A minibinder against a YoeB family toxin from Herbaspirillum

The surface covered by the binder on this toxin, part of a type II toxin-antitoxin system, comprised a leucine-rich loop, the adjoining strands, the C-terminal tail and an acidic stretch of helix near the N-terminus.

Target sequence: MKLLLTPGAAEDLDFWQATDRPFAEKICRILRKLKHGQPLPGHQITQLPLNLHGLNAVRVSAEHRIVFERLRDDIIVHQCRFHI

Starting binder, a helical protein of 93 residues: SRRARRRRLLDQLGTLSIIALQFHIAYQREGELSPETLELYRRELGSRIEELKAGLSPENAEAVDAIFQLESIRDWSEARALEDELRARIAAA

Modelled complex:
């Protein structure tokens, strides 16, 4: 199983690494848990209002989410910044 | 309150952004969008765009139109940049 970042998700993570490294590390821990199928206590997973691709959002903080999907055995992360 | 209004506007923008992202993903995977998918885009975004614009200045409302126009499905990087600028303006208001 691979976890893949789209260009947009990579930009978001670069933003966090440049502006709030502890928050970037929190995101990376969540991504590692997603990759390994581990539970995410304290991080509610929600469905999106329109679901063309089975996208999910996991809460990082009040203001920020990680948006991802499962495609075959891979996880594709589309963004890791902003509320939805 | 001003804080609650700001939060509501940012939430509305976030919802629009994630819906548009799903159409961008469809475009990237298929190379074009079917007429049915284009109609779904117009339907799902239309009322939400108008609701968000009603809470914004004329200048910011124009930015919403530029971000979520159909051509922006093809160039998600440019749409994200415009959206980031709009978020900053809403947060500063």
């Amino acid at each position: 199983m691979k976890l893949l970042l789209t260009p947009g998700a990579a930009e978001d993570l670069d933003f966090w690494q440049a502006t709030d490294r502890p928050f970037a590390e929190k995101i990376c821990r969540i991504l590692r848990k997603l990759k390994h199928g581990q539970p995410l206590p304290g991080h509610q997973i929600t469905q999106l209002p329109l679901n063309l691709h089975g996208l999910n959002a996991v809460r990082v903080s009040a203001e920020h989410r990680i948006v991802f999907e499962r495609l075959r055995d891979d996880i594709i992360v589309h963004q890791c910044r902003f509320h939805i | 309150s001003r804080r609650a209004r700001r939060r509501r506007l940012l939430d509305q923008l976030g919802t629009l952004s994630i819906i548009a992202l799903q159409f961008h993903i469809a475009y990237q995977r298929e190379g074009e969008l079917s007429p049915e998918t284009l109609e779904l885009y117009r339907r799902e975004l239309g009322s939400r765009i108008e609701e968000l614009k009603a809470g914004l200045s004329p200048e910011n409302a124009e930015a919403v139109d530029a971000i979520f126009q159909l051509e922006s499905i093809r160039d998600w990087s440019e749409a994200r940049a415009l959206e980031d600028e709009l978020r900053a303006r809403i947060a500063a208001a």

The binder met this surface mainly through helices 1 and 5, with a small contribution from helix 2. Each trial introduced substitutions into the best design so far, called the reference. All structures and binding effects described here were computed, and only experiments could confirm them.

Trial 1. A26L changed a helix 1 residue that grazed target H53, and E44R changed a helix 2 residue that rested against target L50. In this variant, predicted recognition of the target was poorer than in the reference. Both new side chains kept the old contacts, which left the decline unexplained.

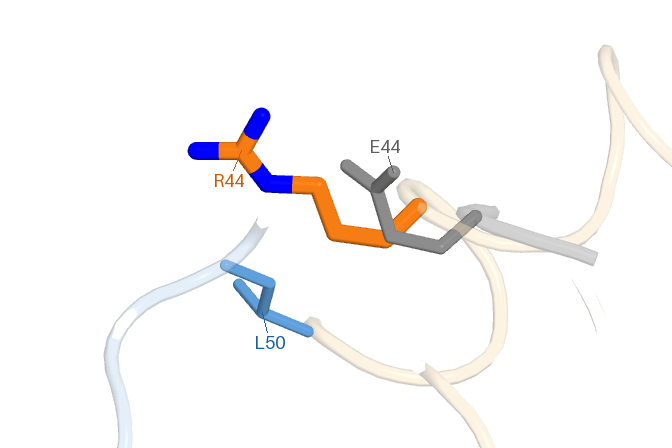
E44R is shown beside target L50, with the old side chain gray, the new one orange and target residues blue. Each close-up shows one of several predicted models, with close polar atoms joined by dashes; the text counts only contacts that most of the models share.

Trial 2. E44I altered the same neighbor of target L50, while R87G removed a helix 5 side chain lying against target F82. For binding to the target, the pair was predicted to be harmful. I44 still reached L50, but G87 had no lasting contact. Lost packing on the aromatic ring, or glycine's tendency to loosen helices, may have contributed.

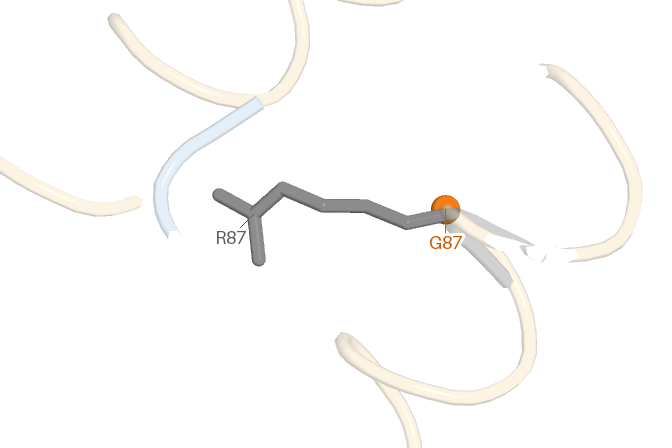
R87G is shown with the old binder laid onto the new pose and no target residue near enough to draw.

Trial 3. I18A shortened a helix 1 side chain that touched target L48, P49, V67 and I84. Under I18A, the computed affinity hardly moved, and the reference was retained. Alanine kept all these partners except V67, suggesting that the bulk of isoleucine was dispensable.

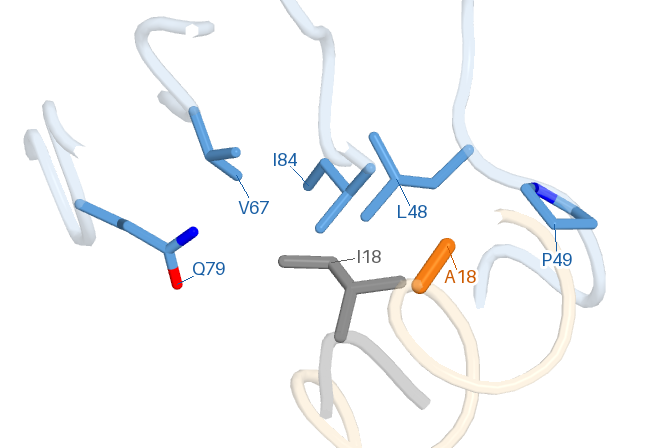
I18A is shown among target L48, P49, V67, Q79 and I84.

Trial 4. L21Q and Q22L exchanged neighbors on helix 1. L21 had brushed target H78 and Q79, while Q22 had hydrogen-bonded to the backbone of target L50 and L52. By the model's reckoning, the variant was a far weaker binder than the reference. It could not be placed reliably on the target. A leucine side chain cannot make glutamine's hydrogen bonds, a plausible cause, although L21Q may have shared the blame.

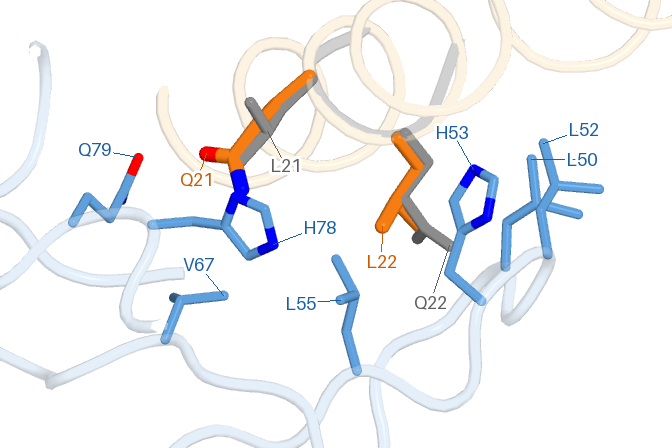
Q22L and L21Q are laid onto the earlier design's pose, near target L50, L52, H53, H78 and Q79.

Trial 5. D11N, at a helix 1 position skimming target H83, accompanied I18A in the nonpolar patch around target L48. Predicted recognition was about equal to that of the reference, which stayed in place. N11 lightly touched target I84, and A18 packed against L48 alone, again implying tolerance of reduced packing there.

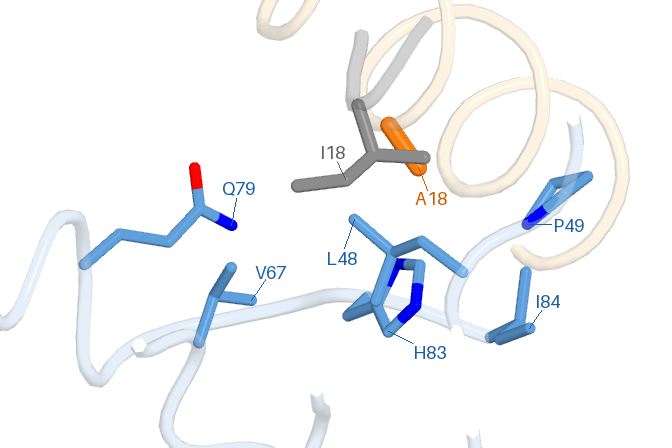
I18A is shown with target L48, P49, V67, H83 and I84.

Trial 6. D11R and T15V changed helix 1 residues in marginal contact with the target, D11 with H83 and T15 with P49 and I84. For modelled binding, the pair was inconsequential and was not kept. Both new residues only grazed target I84, and binder I19 lost target P49. Charge at position 11 seemed to matter little.

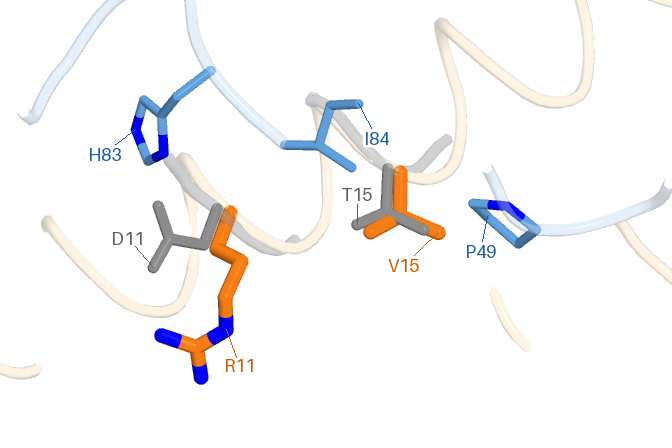
T15V and D11R are shown near target P49, H83 and I84.

Trial 7. F23Y added a hydroxyl to a helix 1 ring seated on target L50 and L52, and E44K reversed a charge beside L50. Under these substitutions, predicted affinity moved downward. K44 kept its contact, but Y23 made none consistently, and binder I19 and Q22 lost some packing against the loop. The hydroxyl may have suited the leucines poorly, though its effect was not isolated.

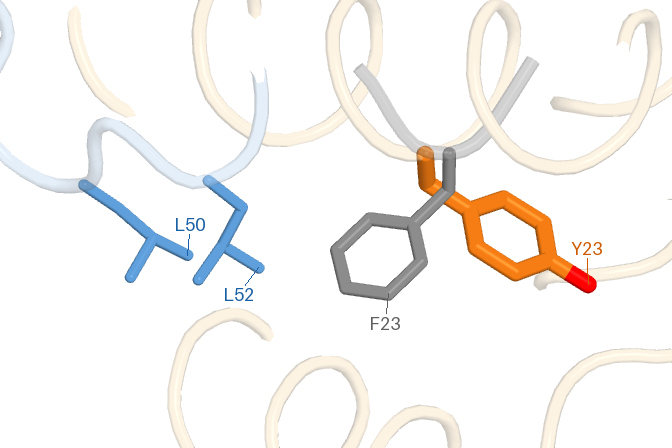
F23Y is shown beside target L50 and L52.

Trial 8. D84A removed a helix 5 carboxylate at the fringe of target R81 and F82. By the model's reckoning, the variant was a stronger binder, and it became the reference. A84 packed against F82. The aromatic ring probably preferred a nonpolar neighbor, and removing a negative charge near the target's acidic helix may also have helped.

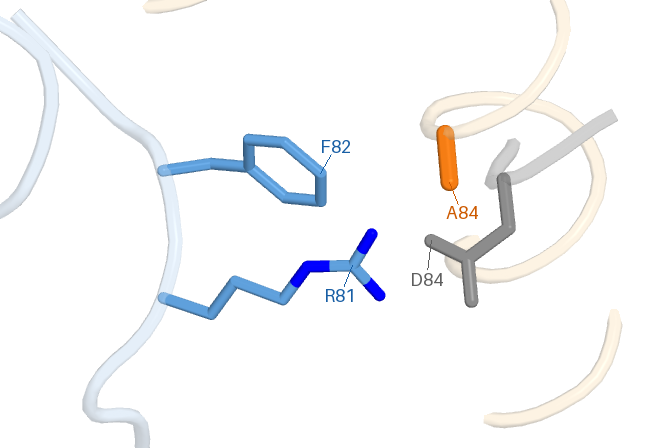
D84A is shown beside target R81 and F82.

Trial 9. L40F enlarged a helix 2 residue touching target L50. R80E reversed the charge of a helix 5 residue that formed a salt bridge with target D12 and lay against Q79. For predicted binding, the pair was very harmful. F40 met target L52 instead, binder F23 lost L50, and E80 sat close to D12. Repulsion between carboxylates was a likely cost, perhaps compounded by disturbed packing.

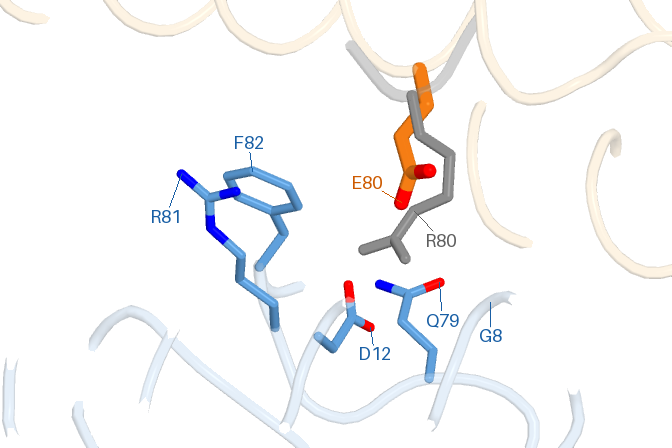
R80E is shown with target G8, D12, Q79, R81 and F82.

Trial 10. L21A trimmed a side chain that in this reference rested on target Q79, and L40F again enlarged the neighbor of target L50. Under the pair, computed affinity fell steeply. No dependable bound arrangement emerged, so contacts could not explain the loss. Both variants carrying F40 fared badly, but neither tested it alone.

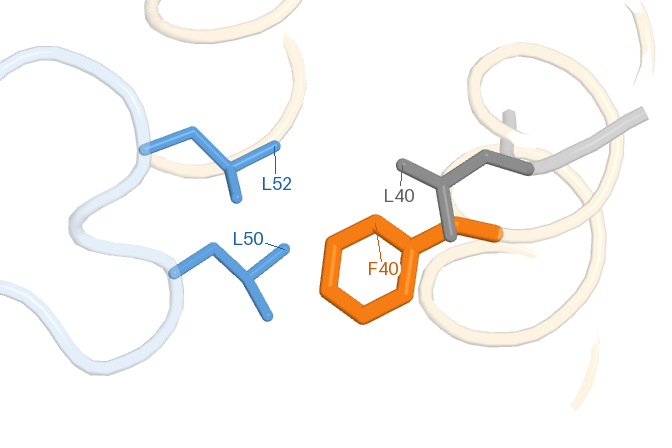
L40F is shown with target L50 and L52.

Trial 11. Q22S shortened the glutamine bonded to the backbone of target P49, L50 and L52, and R80Y replaced the partner of target D12. In this variant, predicted recognition was far poorer than in the reference. S22 retained only the bond to L52. Y80 hydrogen-bonded to target D12 and the R81 backbone and packed against Q79 and F82. These contacts apparently could not make up for the lost salt bridge and loop bonds.

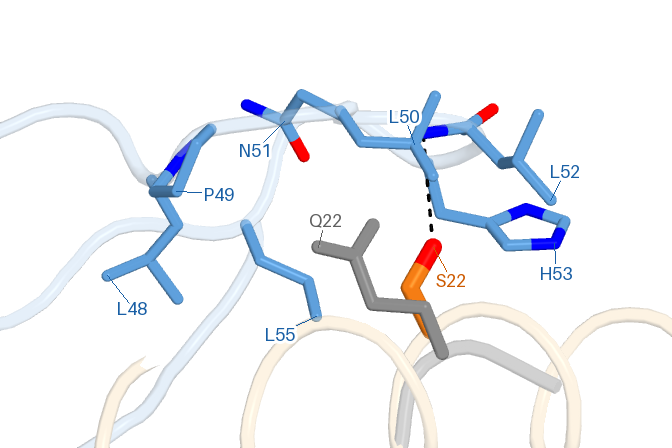
Q22S is shown against target residues L48 to H53 and L55.

Trial 12. R29K changed the helix 1 residue paired with target E69, and A84L enlarged the residue on target F82. By the model's reckoning, the variant was a weaker binder than the reference. Both the salt bridge and the F82 packing survived, so the contacts offered no clear cause.

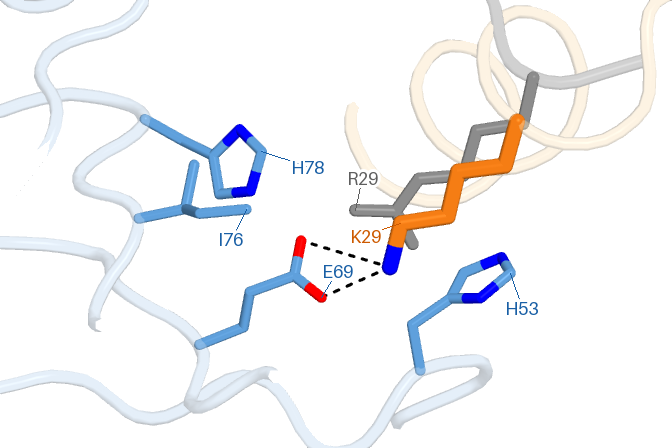
R29K is shown with target H53, E69, I76 and H78.

Trial 13. E44Y replaced the glutamate beside target L50, and W76A removed a helix 5 ring that just reached target Q79. For binding, the pair was computed to be harmful. Y44 stayed on L50, while A76 lost touch with the target. Every variant altering E44 had declined despite keeping this contact, but each carried a second substitution.

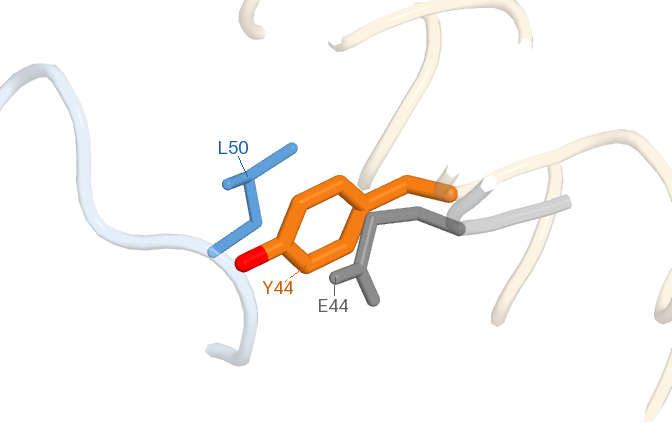
E44Y is shown beside target L50.

Trial 14. Q22R replaced the glutamine bonded to the target loop, and R29V removed the partner of target E69. Under these substitutions, predicted affinity dropped sharply. The binder shifted: R22 lay against target L50 and L55 without the backbone bonds, V29 made no stable contact, and F23 left the loop. New packing along the target's tail apparently did not compensate.

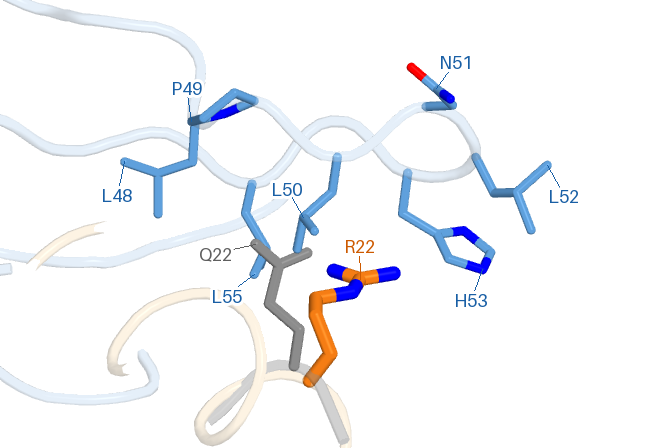
Q22R is shown against target residues L48 to H53 and L55.

Trial 15. R80A alone removed the side chain that paired with target D12 and leaned on Q79. In the R80A variant, modelled recognition was far poorer than in the reference. Alanine made no persistent contact. This isolated the importance of the arginine, most likely as a long, positively charged partner for the acidic helix.

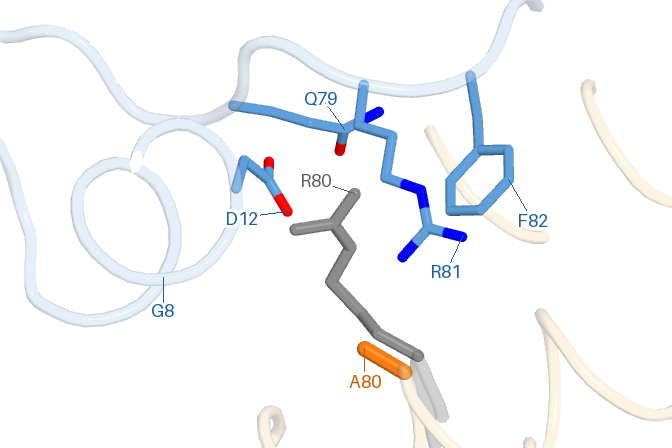
R80A is shown with target G8, D12, Q79, R81 and F82.

Trial 16. S17R lengthened a helix 1 residue that had no regular partner, and I18A shortened the one touching target L48, P49, V67 and H83. For predicted binding, the pair was beneficial, and both entered the reference. R17 hydrogen-bonded to and packed against target Q79, while A18 met target L48, P49 and I84. Binder L21 settled onto target L55 and H78, and Q22 traded its backbone bond at target L50 for one at N51. Since I18A alone had earlier been neutral, S17R probably supplied the gain.

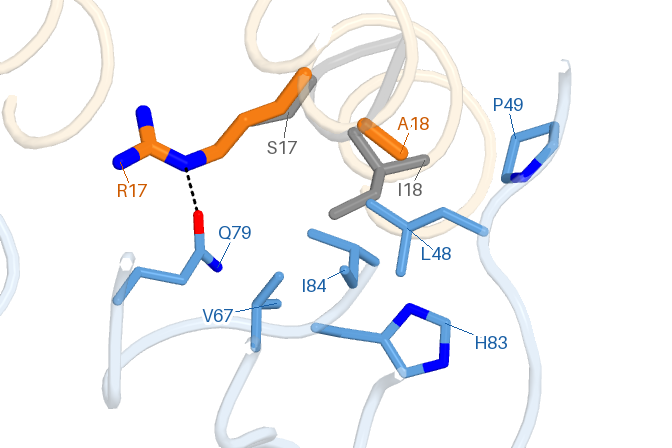
I18A and S17R are shown with target L48, P49, V67, Q79, H83 and I84.

Trial 17. E83R reversed the charge of a helix 5 residue with no sustained target contact. Under E83R, computed affinity moved far downward. R83 likewise found no partner. Binder R17, A18 and L21 lost packing against target Q79, I84 and H78, respectively, while R87 gained target H83. The effect seemed indirect, perhaps from upsetting the charge balance among the binder's own arginines.

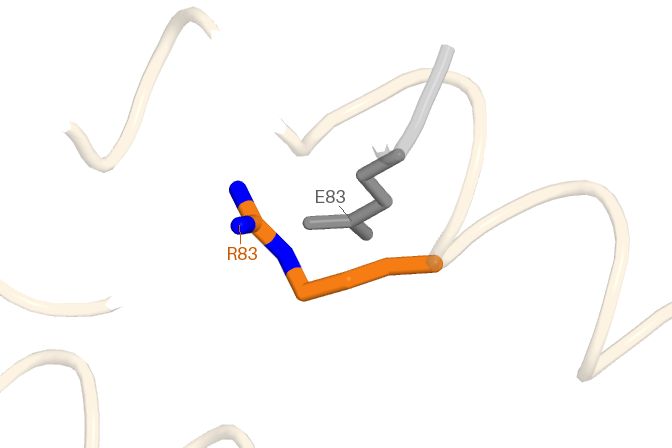
E83R is shown with no target residue near enough to draw.

Trial 18. A84D restored aspartate at the position on target F82, and R87M replaced an arginine that touched F82 and hydrogen-bonded to the backbone of target H83. By the model's reckoning, the variant was a far weaker binder than the reference. Both residues still met F82, but the hydrogen bond vanished, D84 lay near target D12, and binder R80 lost a salt bridge to target E11. Repulsion at D84 would agree with trial 8, although R87M may have added to the loss.

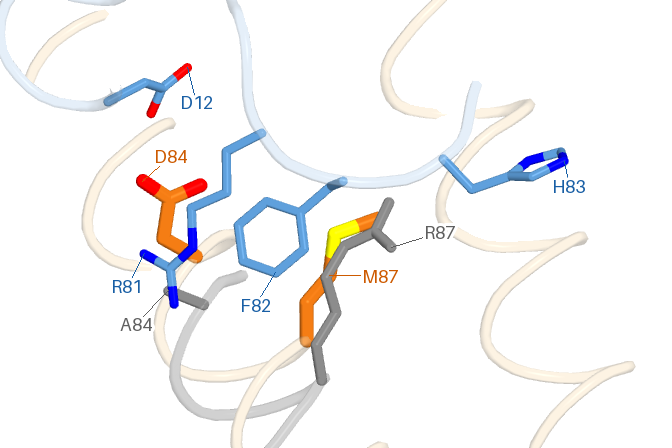
A84D and R87M are shown with target D12, R81, F82 and H83.

Trial 19. D11L replaced the aspartate skimming target H83, and A84L enlarged the alanine on target F82. In this variant, predicted recognition improved over the reference, and both substitutions were kept. L11 packed against target H83 and I84, L84 stayed on F82, and binder R7 gained a salt bridge with target E63. Meanwhile R17 lost target Q79, and A18 lost target P49. Fuller nonpolar coverage of the tail was a plausible reason for the gain, but neither leucine was tested alone.

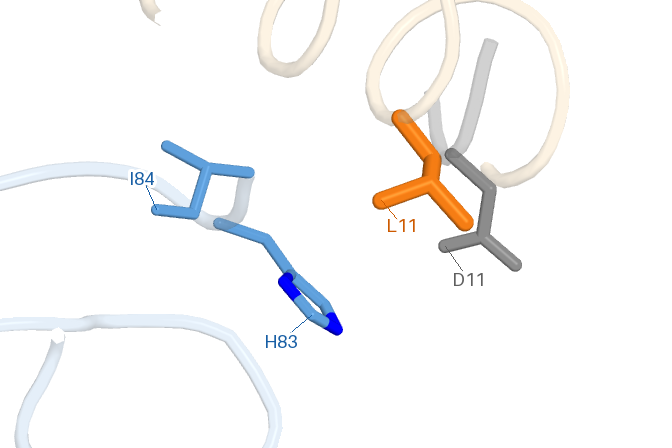
D11L is shown beside target H83 and I84.

The design from trial 19 was the best overall. It differed from the start by D11L, S17R, I18A and D84L, and was predicted to bind far better, with a confidently modelled interface.

Final sequence: SRRARRRRLLLQLGTLRAIALQFHIAYQREGELSPETLELYRRELGSRIEELKAGLSPENAEAVDAIFQLESIRDWSEARALELELRARIAAA

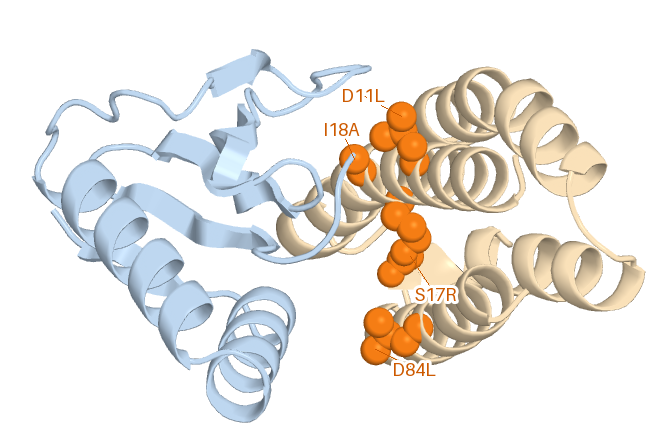
The final complex is shown with the target pale blue, the binder pale orange and side chains that differ from the start as orange spheres.

The predictions favored a binder with polar anchors flanked by nonpolar packing. The clearest requirement was arginine at binder position 80, facing target E11 and D12. Glutamine at 22, bonding to the backbone of the leucine-rich loop, also appeared central, although it was only ever changed alongside another residue. Around it, binder I19, L21, F23 and I25 covered the loop and neighboring strand, and R29 paired with target E69. Along the target's tail, the favored designs placed leucine at 11 and alanine or leucine at 84, and kept R87. Alanine sufficed at 18, and arginine at 17 probably helped, though its contact did not persist.

The predictions disfavored removing R80, placing an acid at 80 or 84 near the target's acidic helix, and turning binder E83 into arginine, even though it lay outside the interface. On the weaker evidence of paired substitutions, they also argued against replacing Q22, L21, R29, E44 or R87, adding a hydroxyl to F23, or enlarging L40 to phenylalanine.